# Minibinder designs against the thioesterase YigI

Target, the medium/long-chain acyl-CoA thioesterase YigI from Bacteria: MSAEFDLVRQKVTESFLKQTIMSTIGATIETIEPGEVTIKLPFKEGLSQQDGFIHAGVITTIVDSACGYAAMTLMPEDARVLTIEFKSNFASPAIGDFFIAKGKVIKPGRTIMIASGDVHAHKNVDNEAKLVSLMQASMMVINP

Starting minibinder, the first baseline: SYYAERYNNLSDEEKEAVDARRDAFKRAVAKSGGSEASRQLYESFSQAFVYLPGFVTTIEFLEDLIDFLEFLGDPEYEALIAALKEELAELEAQ

In silico complex, binder last:
């Protein structure tokens, strides 16, 4: 792992910390690797929809960010990500003690990238993980 | 608008690059028959054109767009891919 990639980790971490919504919902970055980022979200009652599941919007927020940051790790230092479109499918209710969102670049590109994302629900008492959500995001490399 | 403001702040060279990419994509959509899917794709990408001055040539952009659409594999884009390849060939012949 090069010292240059440590600068990429710092860039991603700084960007994440500036997203005040992440601190509000309690999300933290777990891992940052080339083309792959994971975000952890502990369950919080204030994030629940009317049936006690984590709101789909919150689930979408963490997996969208995981995809965007995964793409950012493969972009030039001064480039930013603009999500052009994404599709989400919810596989099961968001029930668990914490949630892991993983974004992974499946098609790198000079100007256009595609990332896949998933969110799994976890329980503290075992290693069982349950798929909650799948996402595919198409993103453009921009310099604003 | 935000697009117009950002465009107006670009240099003449940057504006020319943005215009060339937009026009090439737009011509390809027209040549493809202008399906709803192709027009929507153009509209989605057009929001980003003012943020990409000078990073890639129009040829490089078209190559990247074709590669992206081929990866998606959606039959609705087959005519657009063919039209983009025609645009690319015309530019490469210059």
């Amino acid at each position: 792992m090069s010292a240059e990639f440590d600068l990429v980790r710092q860039k991603v971490t700084e960007s994440f910390l500036k997203q005040t919504i992440m601190s509000t919902i309690g999300a933290t970055i777990e891992t940052i690797e080339p083309g792959e980022v994971t975000i952890k979200l502990p369950f919080k009652e204030g994030l629940s929809q009317q049936d006690g599941f984590i709101h789909a919007g919150v689930i979408t927020t963490i997996v969208d960010s995981a995809c965007g940051y995964a793409a950012m790790t493969l972009m030039p230092e001064d480039a930013r990500v603009l999500t052009i479109e994404f599709k989400s499918n919810f596989a099961s209710p968001a029930i668990g003690d914490f949630f892991i969102a993983k974004g992974k670049v499946i098609k790198p590109g000079r100007t256009i990238m595609i990332a896949s994302g998933d969110v799994h629900a976890h329980k503290n008492v075992d290693n069982e993980a349950k798929l909650v959500s799948l996402m595919q995001a198409s993103m453009m490399v921009i310099n604003p | 608008s935000y697009y117009a403001e950002r465009y107006n702040n670009l240099s003449d060279e940057e504006k020319e690059a943005v215009d060339a990419r937009r026009d090439a994509f737009k011509r390809a959509v027209a040549k493809s028959g202008g399906s709803e899917a192709s027009r929507q794709l153009y509209e989605s990408f057009s929001q980003a054109f003012v943020y990409l001055p000078g990073f890639v040539t129009t040829i490089e952009f078209l190559e990247d767009l074709i590669d992206f659409l081929e990866f998606l594999g959606d039959p609705e884009y087959e005519a657009l891919i063919a039209a983009l390849k025609e645009e690319l060939a015309e530019l490469e012949a210059q």

All structures and outcomes here are computed: each verdict on binding is a prediction drawn from a modelled interface, not a measurement.

## F45L, F55L, L72Y

This design shortened two aromatic side chains, Phe45 in helix 3 and Phe55 in the following loop, and put an aromatic one at Leu72 in helix 4. Computed binding went down, so the baseline stayed as it was. Phe45 had rested against the target's Ile84, Ile112 and Met140; Leu45 kept Ile84 and Met140 but lost Ile112. Leu55 gave up the contact Phe55 had made with the target's Asn143 and only grazed Val141. Tyr72 did form hydrogen bonds to the target's Glu85 and Lys87, but the binder's Ala48 lost its contact with Met140. Smaller side chains probably covered less of this nonpolar surface, though the three substitutions cannot be separated.

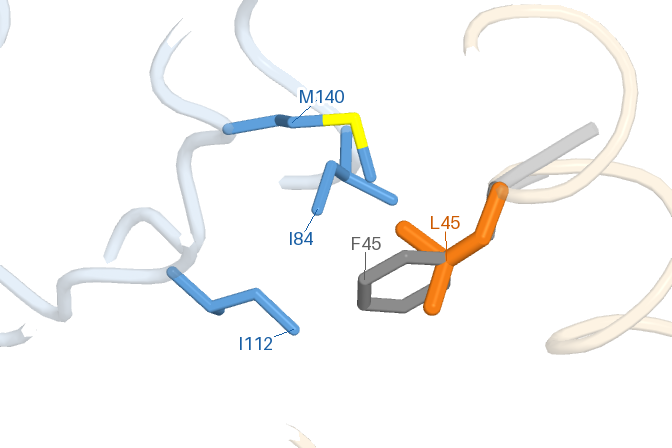
Close-up of F45L with the target's Ile84, Ile112 and Met140; the old side chain is gray, the new one orange and the target's residues blue. Here and below, any dashes link polar atoms that lie close in one sampled model; the text counts only contacts that most of the models share.

## S44R

Ser44 sits in helix 3, next to Phe45, and here it became Arg. Computed binding was about level with the baseline, which was kept. Ser44 had made only a slight contact with the target's Ile84. Arg44 lay against Ile84 and Glu85 and formed a salt bridge with Glu85. The opposite charges suit each other, yet the added contact brought no predicted gain. One possible reason is that a charged side chain at a surface gives up contact with water to make such a pair, which can cancel the benefit.

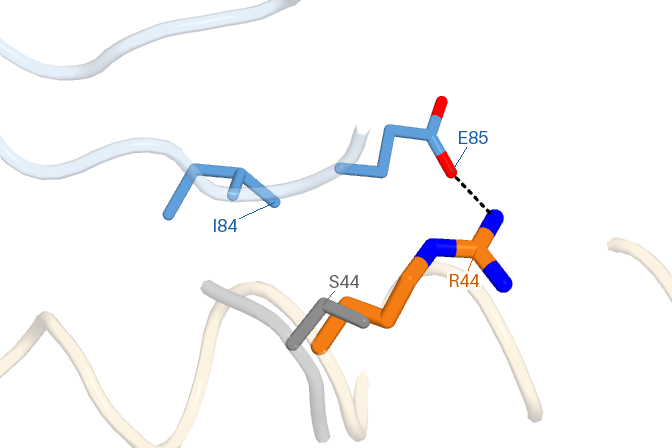
Close-up of S44R with the target's Ile84 and Glu85.

## L72R

In this design Leu72, in helix 4, was replaced by Arg. Computed binding again held about level, and the baseline did not change. Leu72 had touched the target's Ile114 and Gln136 only lightly. Arg72 lay against Ile114 and reached Glu85, where it made a salt bridge. Elsewhere, the binder's Val56 lost its contact with the target's Arg110. The new charge pair suits the acidic Glu85, and the loss at Val56 may have offset it.

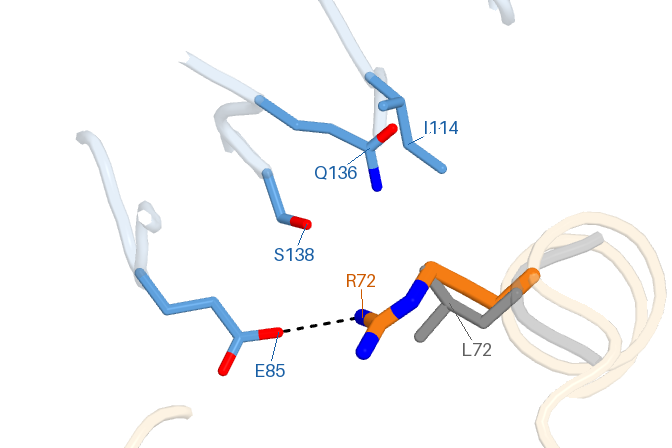
Close-up of L72R with the target's Glu85, Ile114, Gln136 and Ser138.

## D64E

Asp64 in helix 4 became Glu, which keeps the negative charge and adds one carbon to the side chain. Computed binding went down, so Asp64 stayed in the baseline. Asp64 had paired with the target's Arg110 in a salt bridge and hydrogen-bonded to Thr111. Glu64 instead hydrogen-bonded to Thr111 and to the backbone of Arg110, Thr111 and Ile112, and the salt bridge was gone. The neighbouring Glu60 and Glu63 also lost their contacts with Arg110. The longer acid probably disturbed a group of three acids that had shared one arginine, so length seems to matter here as well as charge.

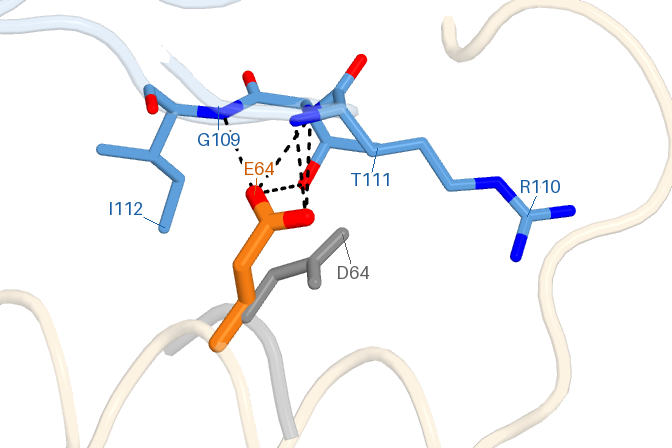
Close-up of D64E with the target's Gly109, Arg110, Thr111 and Ile112.

## L52M, F55Y, L72W

Three positions changed together: Leu52 in helix 3, Phe55 in the loop and Leu72 in helix 4. Computed binding fell sharply, and none of the three was carried forward. The modelled contacts do not show why. Met52 kept Leu52's contact with the target's Met140 and added Thr111. Tyr55 exchanged Asn143 for Val141 and Ile142, with a hydrogen bond to the backbone of Ile142. Trp72 lay more fully against Ile114 and Gln136 than Leu72 had. On paper each position gained something, a reminder that a longer list of contacts need not mean stronger predicted binding.

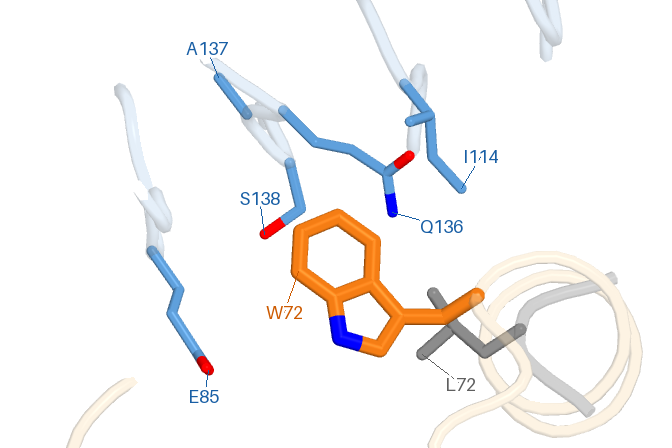
Close-up of L72W with the target's Glu85, Ile114, Gln136, Ala137 and Ser138.

## Y51N, E60A, E63A

This design replaced Tyr51 in helix 3 with Asn, and both Glu60 and Glu63 in helix 4 with Ala. Computed binding dropped sharply and the baseline was retained. Tyr51 had covered the target's Ile142 and Pro144 and shared a backbone-to-backbone hydrogen bond with Asn143. Glu60 and Glu63 had each formed a salt bridge with Arg110. The model did not settle on a placement for the new design, so its contacts cannot be read. A likely reason is the combined loss of an aromatic ring and two negative charges facing an arginine, with no way to divide the blame.

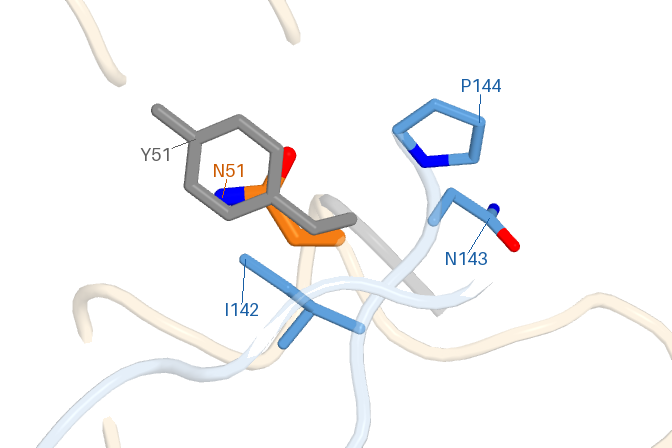
Close-up of Y51N with the target's Ile142, Asn143 and Pro144.

## S44Q, D67F, L72Y

Ser44 in helix 3 became Gln, while in helix 4 Asp67 became Phe and Leu72 became Tyr. Computed binding fell a long way, and the baseline stood. Of the three original residues, Asp67 had the most definite role, a salt bridge with the target's Lys107; Ser44 and Leu72 had made only light contacts. No reliable placement came out of the model, so the new side chains' contacts are unknown. Phe67 carries no charge to answer Lys107, which may have contributed, but the design does not isolate it.

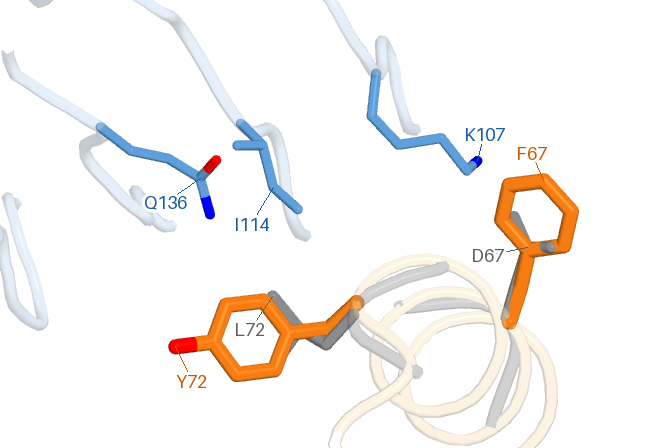
Close-up of L72Y and D67F, laid onto the baseline's pose, with the target's Lys107, Ile114 and Gln136.

## F71E

Phe71, in helix 4, was replaced by Glu. Computed binding went down, and Phe71 was kept. The aromatic ring had lain across the target's Ile106, Lys107 and Ile114. Glu71 still touched Lys107 and Ile114 but lost Ile106. An acid can suit a lysine, but it is a poor partner for two isoleucines, and that probably outweighed any benefit from the charge.

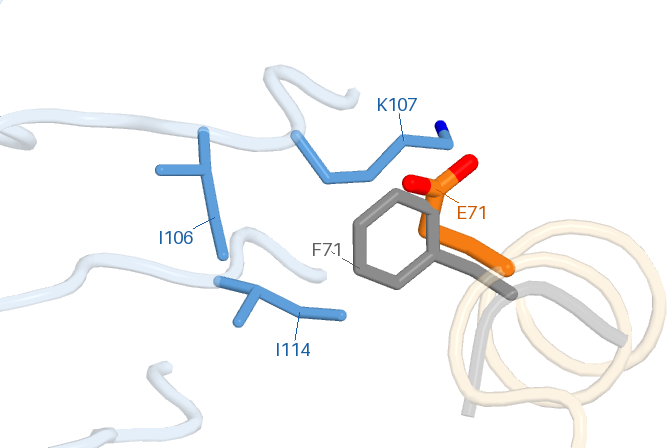
Close-up of F71E with the target's Ile106, Lys107 and Ile114.

## F45M, D64I, F68Y

This design changed Phe45 in helix 3 to Met, and in helix 4 Asp64 to Ile and Phe68 to Tyr. Computed binding dropped sharply, leaving the baseline untouched. Phe45 had covered the target's Ile84, Ile112 and Met140, and Phe68 had covered Ile112, Ile114 and Ser138. Asp64 had held Arg110 by a salt bridge and Thr111 by a hydrogen bond. The new design had no dependable modelled placement. Ile64 cannot pair with Arg110, and Tyr68 brings a polar hydroxyl to a mostly nonpolar patch; either could have hurt, and the two cannot be told apart from the change at position 45.

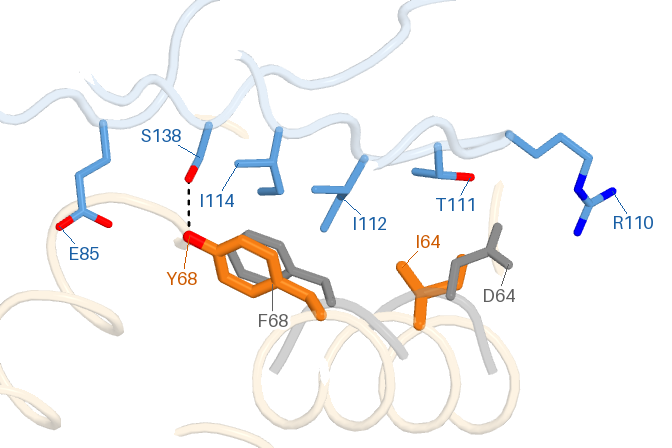
Close-up of F68Y and D64I with the target's Glu85, Arg110, Thr111, Ile112, Ile114 and Ser138.

## F45E

Here Phe45 in helix 3 was changed alone, to Glu. Computed binding fell sharply, so the baseline kept its Phe. That ring had rested on the target's Ile84, Ile112 and Met140, all nonpolar. The model gave no trustworthy placement for Glu45, but the chemistry offers a plain reason: a negative charge is badly suited to a greasy patch, and the target's acidic Glu85 is close by.

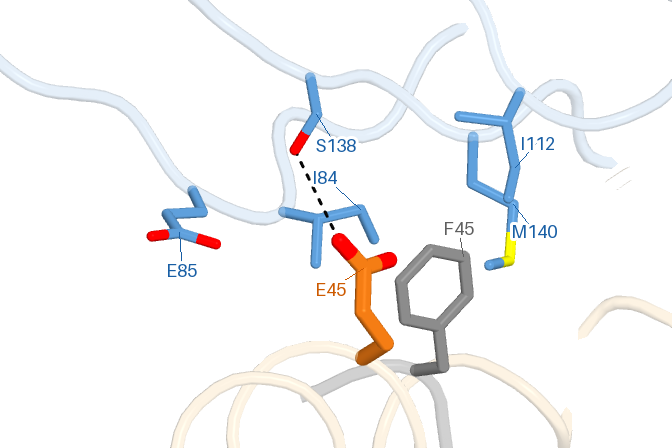
Close-up of F45E with the target's Ile84, Glu85, Ile112, Ser138 and Met140.

## F55R

Phe55, in the loop between helices 3 and 4, became Arg. Computed binding went up, and Arg55 joined the baseline. Phe55 had touched only the target's Asn143. Arg55 formed a salt bridge with Asp78, hydrogen-bonded to Asn143, and lay against Ala79, Val141 and Ile142. In helix 1, the binder's Arg6 also gained a hydrogen bond to the backbone of Pro144. The long, positively charged side chain probably suits this spot because it can pair with the acidic Asp78 while its carbon chain covers nonpolar neighbours.

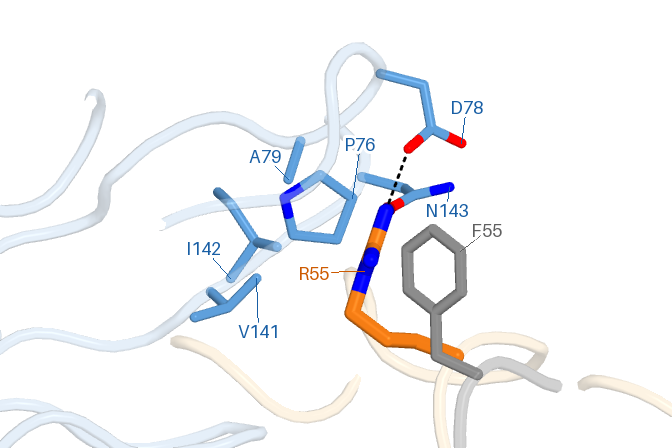
Close-up of F55R with the target's Pro76, Asp78, Ala79, Val141, Ile142 and Asn143.

## F71L

Phe71 in helix 4 was changed again, this time to Leu. Computed binding dropped sharply, and Phe71 remained. Its ring had covered the target's Ile106, Lys107 and Ile114; where Leu71 would sit was not modelled with any certainty. Leu is nonpolar but has no aromatic ring, so greasiness alone does not seem to be enough here. Why it fared even worse than Glu71 is not explained by the contacts.

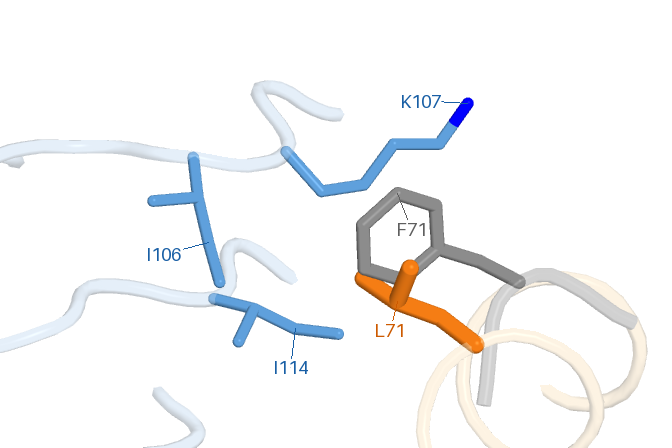
Close-up of F71L with the target's Ile106, Lys107 and Ile114.

## D67E

Asp67 in helix 4 became Glu, an acid one carbon longer. Computed binding was about level, and this design did not replace the baseline. The salt bridge between Asp67 and the target's Lys107 was kept by Glu67, which also lay against the lysine. Arg6 lost its hydrogen bond to the backbone of Pro144. Since both acids can pair with Lys107, a similar result is reasonable.

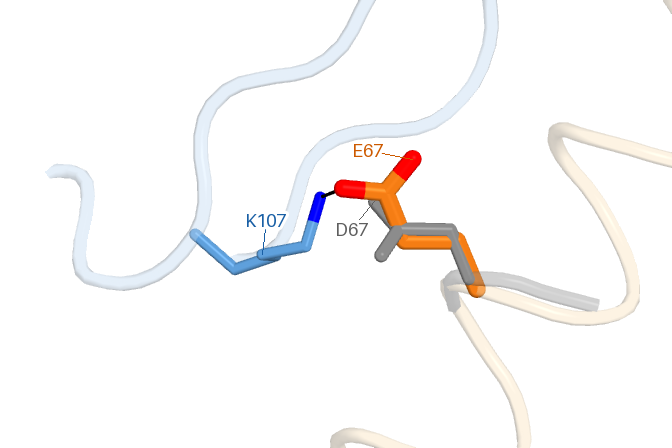
Close-up of D67E with the target's Lys107.

## D67E, L72K, E92R

This design combined D67E with two further substitutions, L72K in helix 4 and E92R in helix 5. Computed binding went up, and all three entered the baseline beside Arg55. Glu67 kept the salt bridge with the target's Lys107 and lay against it. Leu72 had rested on Ile114; Lys72 instead formed a salt bridge with Glu85. Neither Glu92 nor Arg92 had a lasting contact with the target. Lys72 brings a positive charge to an acidic residue, which may have helped. However, D67E alone had left computed binding level, and L72K and E92R were not tested separately, so the gain belongs to the combination.

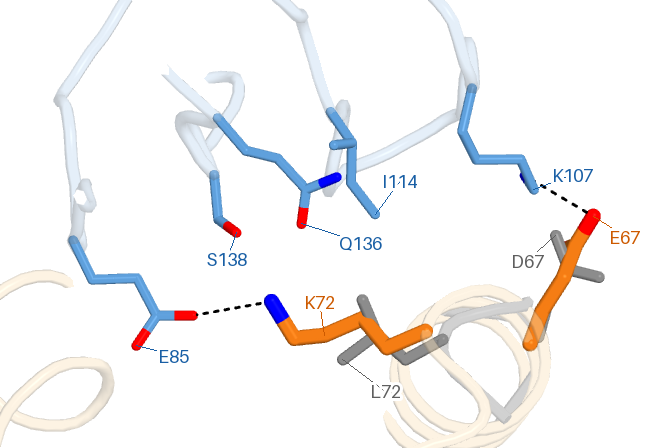
Close-up of L72K and D67E with the target's Glu85, Lys107, Ile114, Gln136 and Ser138.

## R21L

Arg21 sits in helix 2, away from the target, and was replaced by Leu. Computed binding went up, and Leu21 was added to the baseline. Neither side chain had a lasting contact with the target. Small shifts appeared elsewhere: the backbones of Tyr51 and Pro53 gained hydrogen bonds to the target's Asn143, and Arg55 gained contact with Ala79, while Arg6 and Tyr51 lost contacts with Pro144 and Arg6 lost a hydrogen bond to the backbone of Asn143. These mixed changes do not explain the gain. An effect within the binder itself is possible, but the contacts cannot show it.

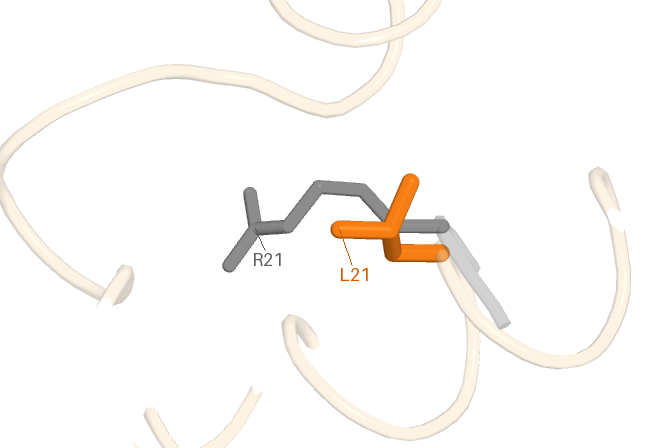
Close-up of R21L, where no target residue is close enough to be drawn.

## Y3W, R6K, L65M

Two helix 1 residues changed, Tyr3 to Trp and Arg6 to Lys, along with Leu65 in helix 4 to Met. Computed binding stayed about level, and the baseline was left alone. Tyr3's slight touch on the target's Leu82 disappeared with Trp3. Arg6 had hydrogen-bonded to the backbone of Pro144, whereas Lys6 only brushed that residue. Met65 kept Leu65's contact with Ile112, although the binder's Phe61 lost its own. These contacts at the edge seem to count for little in the prediction, at least when changed together.

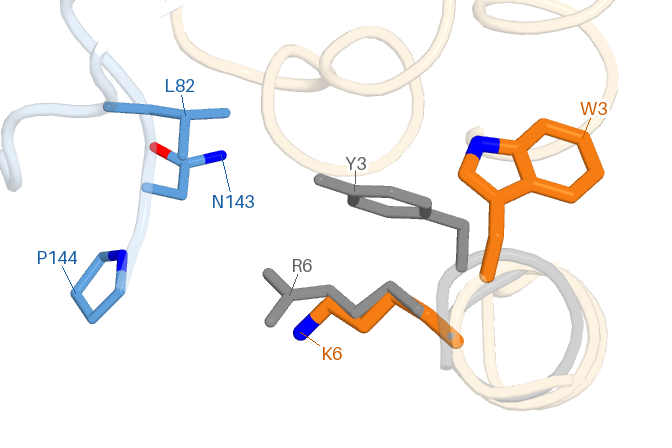
Close-up of R6K and Y3W with the target's Leu82, Asn143 and Pro144.

## P53F, R55E, E67L

In the loop, Pro53 became Phe and Arg55 became Glu; in helix 4, Glu67 became Leu. Computed binding fell sharply, and nothing was carried forward. Arg55 had paired with the target's Asp78, and Glu55 held no lasting contact. Leu67 lost the salt bridge with Lys107 and only skimmed it. Phe53 lost the backbone hydrogen bond Pro53 had made to Asn143, and the binder's Tyr51, Val56 and Phe61 lost contacts too. Two favourable charge pairs went at once, and Glu55 put a negative charge near another, which likely explains part of the fall. The share of each substitution is unknown.

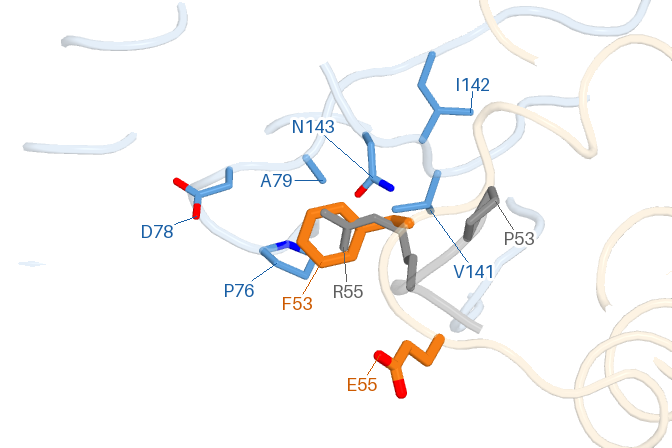
Close-up of R55E and P53F with the target's Pro76, Asp78, Ala79, Val141, Ile142 and Asn143.

## F71Y

Phe71 in helix 4 became Tyr, which keeps the ring and adds a hydroxyl. Computed binding was about level, so the baseline kept Phe. Tyr71 still lay against the target's Lys107 and Ile114, and it exchanged Phe71's contact with Ile106 for a hydrogen bond to that residue's backbone. Keeping the aromatic ring probably preserved most of what this position offers.

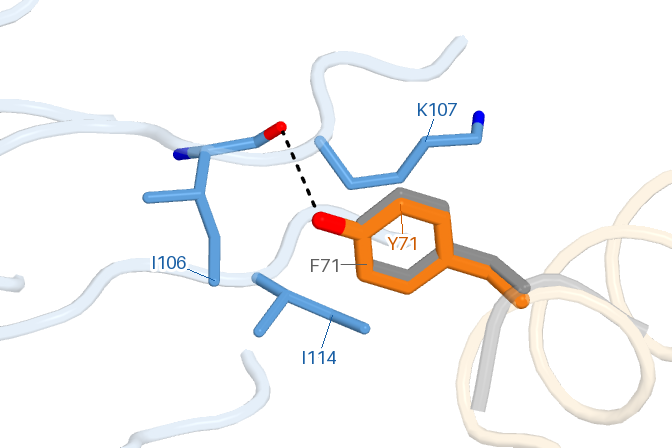
Close-up of F71Y with the target's Ile106, Lys107 and Ile114.

## The final design

The best design was the last baseline, which carries R21L, F55R, D67E, L72K and E92R. Its computed binding was far above that of the starting design.

Final sequence: SYYAERYNNLSDEEKEAVDALRDAFKRAVAKSGGSEASRQLYESFSQAFVYLPGRVTTIEFLEDLIEFLEFKGDPEYEALIAALKEELAELRAQ

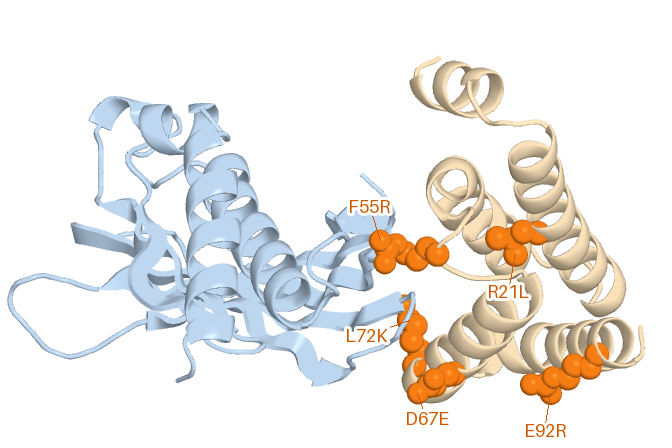
The whole final complex, with the target pale blue, the binder pale orange and the side chains that differ from the start shown as orange spheres.

## What this target wants from a binder

The predictions favor an aromatic, nonpolar core framed by well-placed charges. Phe45, Phe68 and Phe71 cover the target's nonpolar strand residues, chiefly Ile84, Ile106, Ile112, Ile114 and Met140. At 45, Glu alone was strongly unfavorable, and Leu and Met appeared only in combinations that lost. At 71 the ring itself seems to matter: Tyr held level, while Glu and Leu lost. Phe68 is less certain, as its one replacement came with others.

Around Arg110, the predictions favor acids at 60, 63 and 64. Asp was better than Glu at 64; the evidence for 60 and 63 comes from a combined change. An acid at 67 suits Lys107, with Asp and Glu about equal, and both designs that removed it lost alongside other substitutions. At 55, Arg is the clearest single gain at the interface, pairing with Asp78; an acid there is best avoided, though Glu was tried only in a group.

A positive charge can reach Glu85 from 44 or 72, but Arg at either position brought no gain alone, and Lys72 helped only as part of a combination. Tyr51 and Pro53 support the contact with Asn143 and are sensible to keep, on evidence that is also shared. Finally, R21L shows that a position without target contact can still shift the prediction, for reasons the interface does not reveal.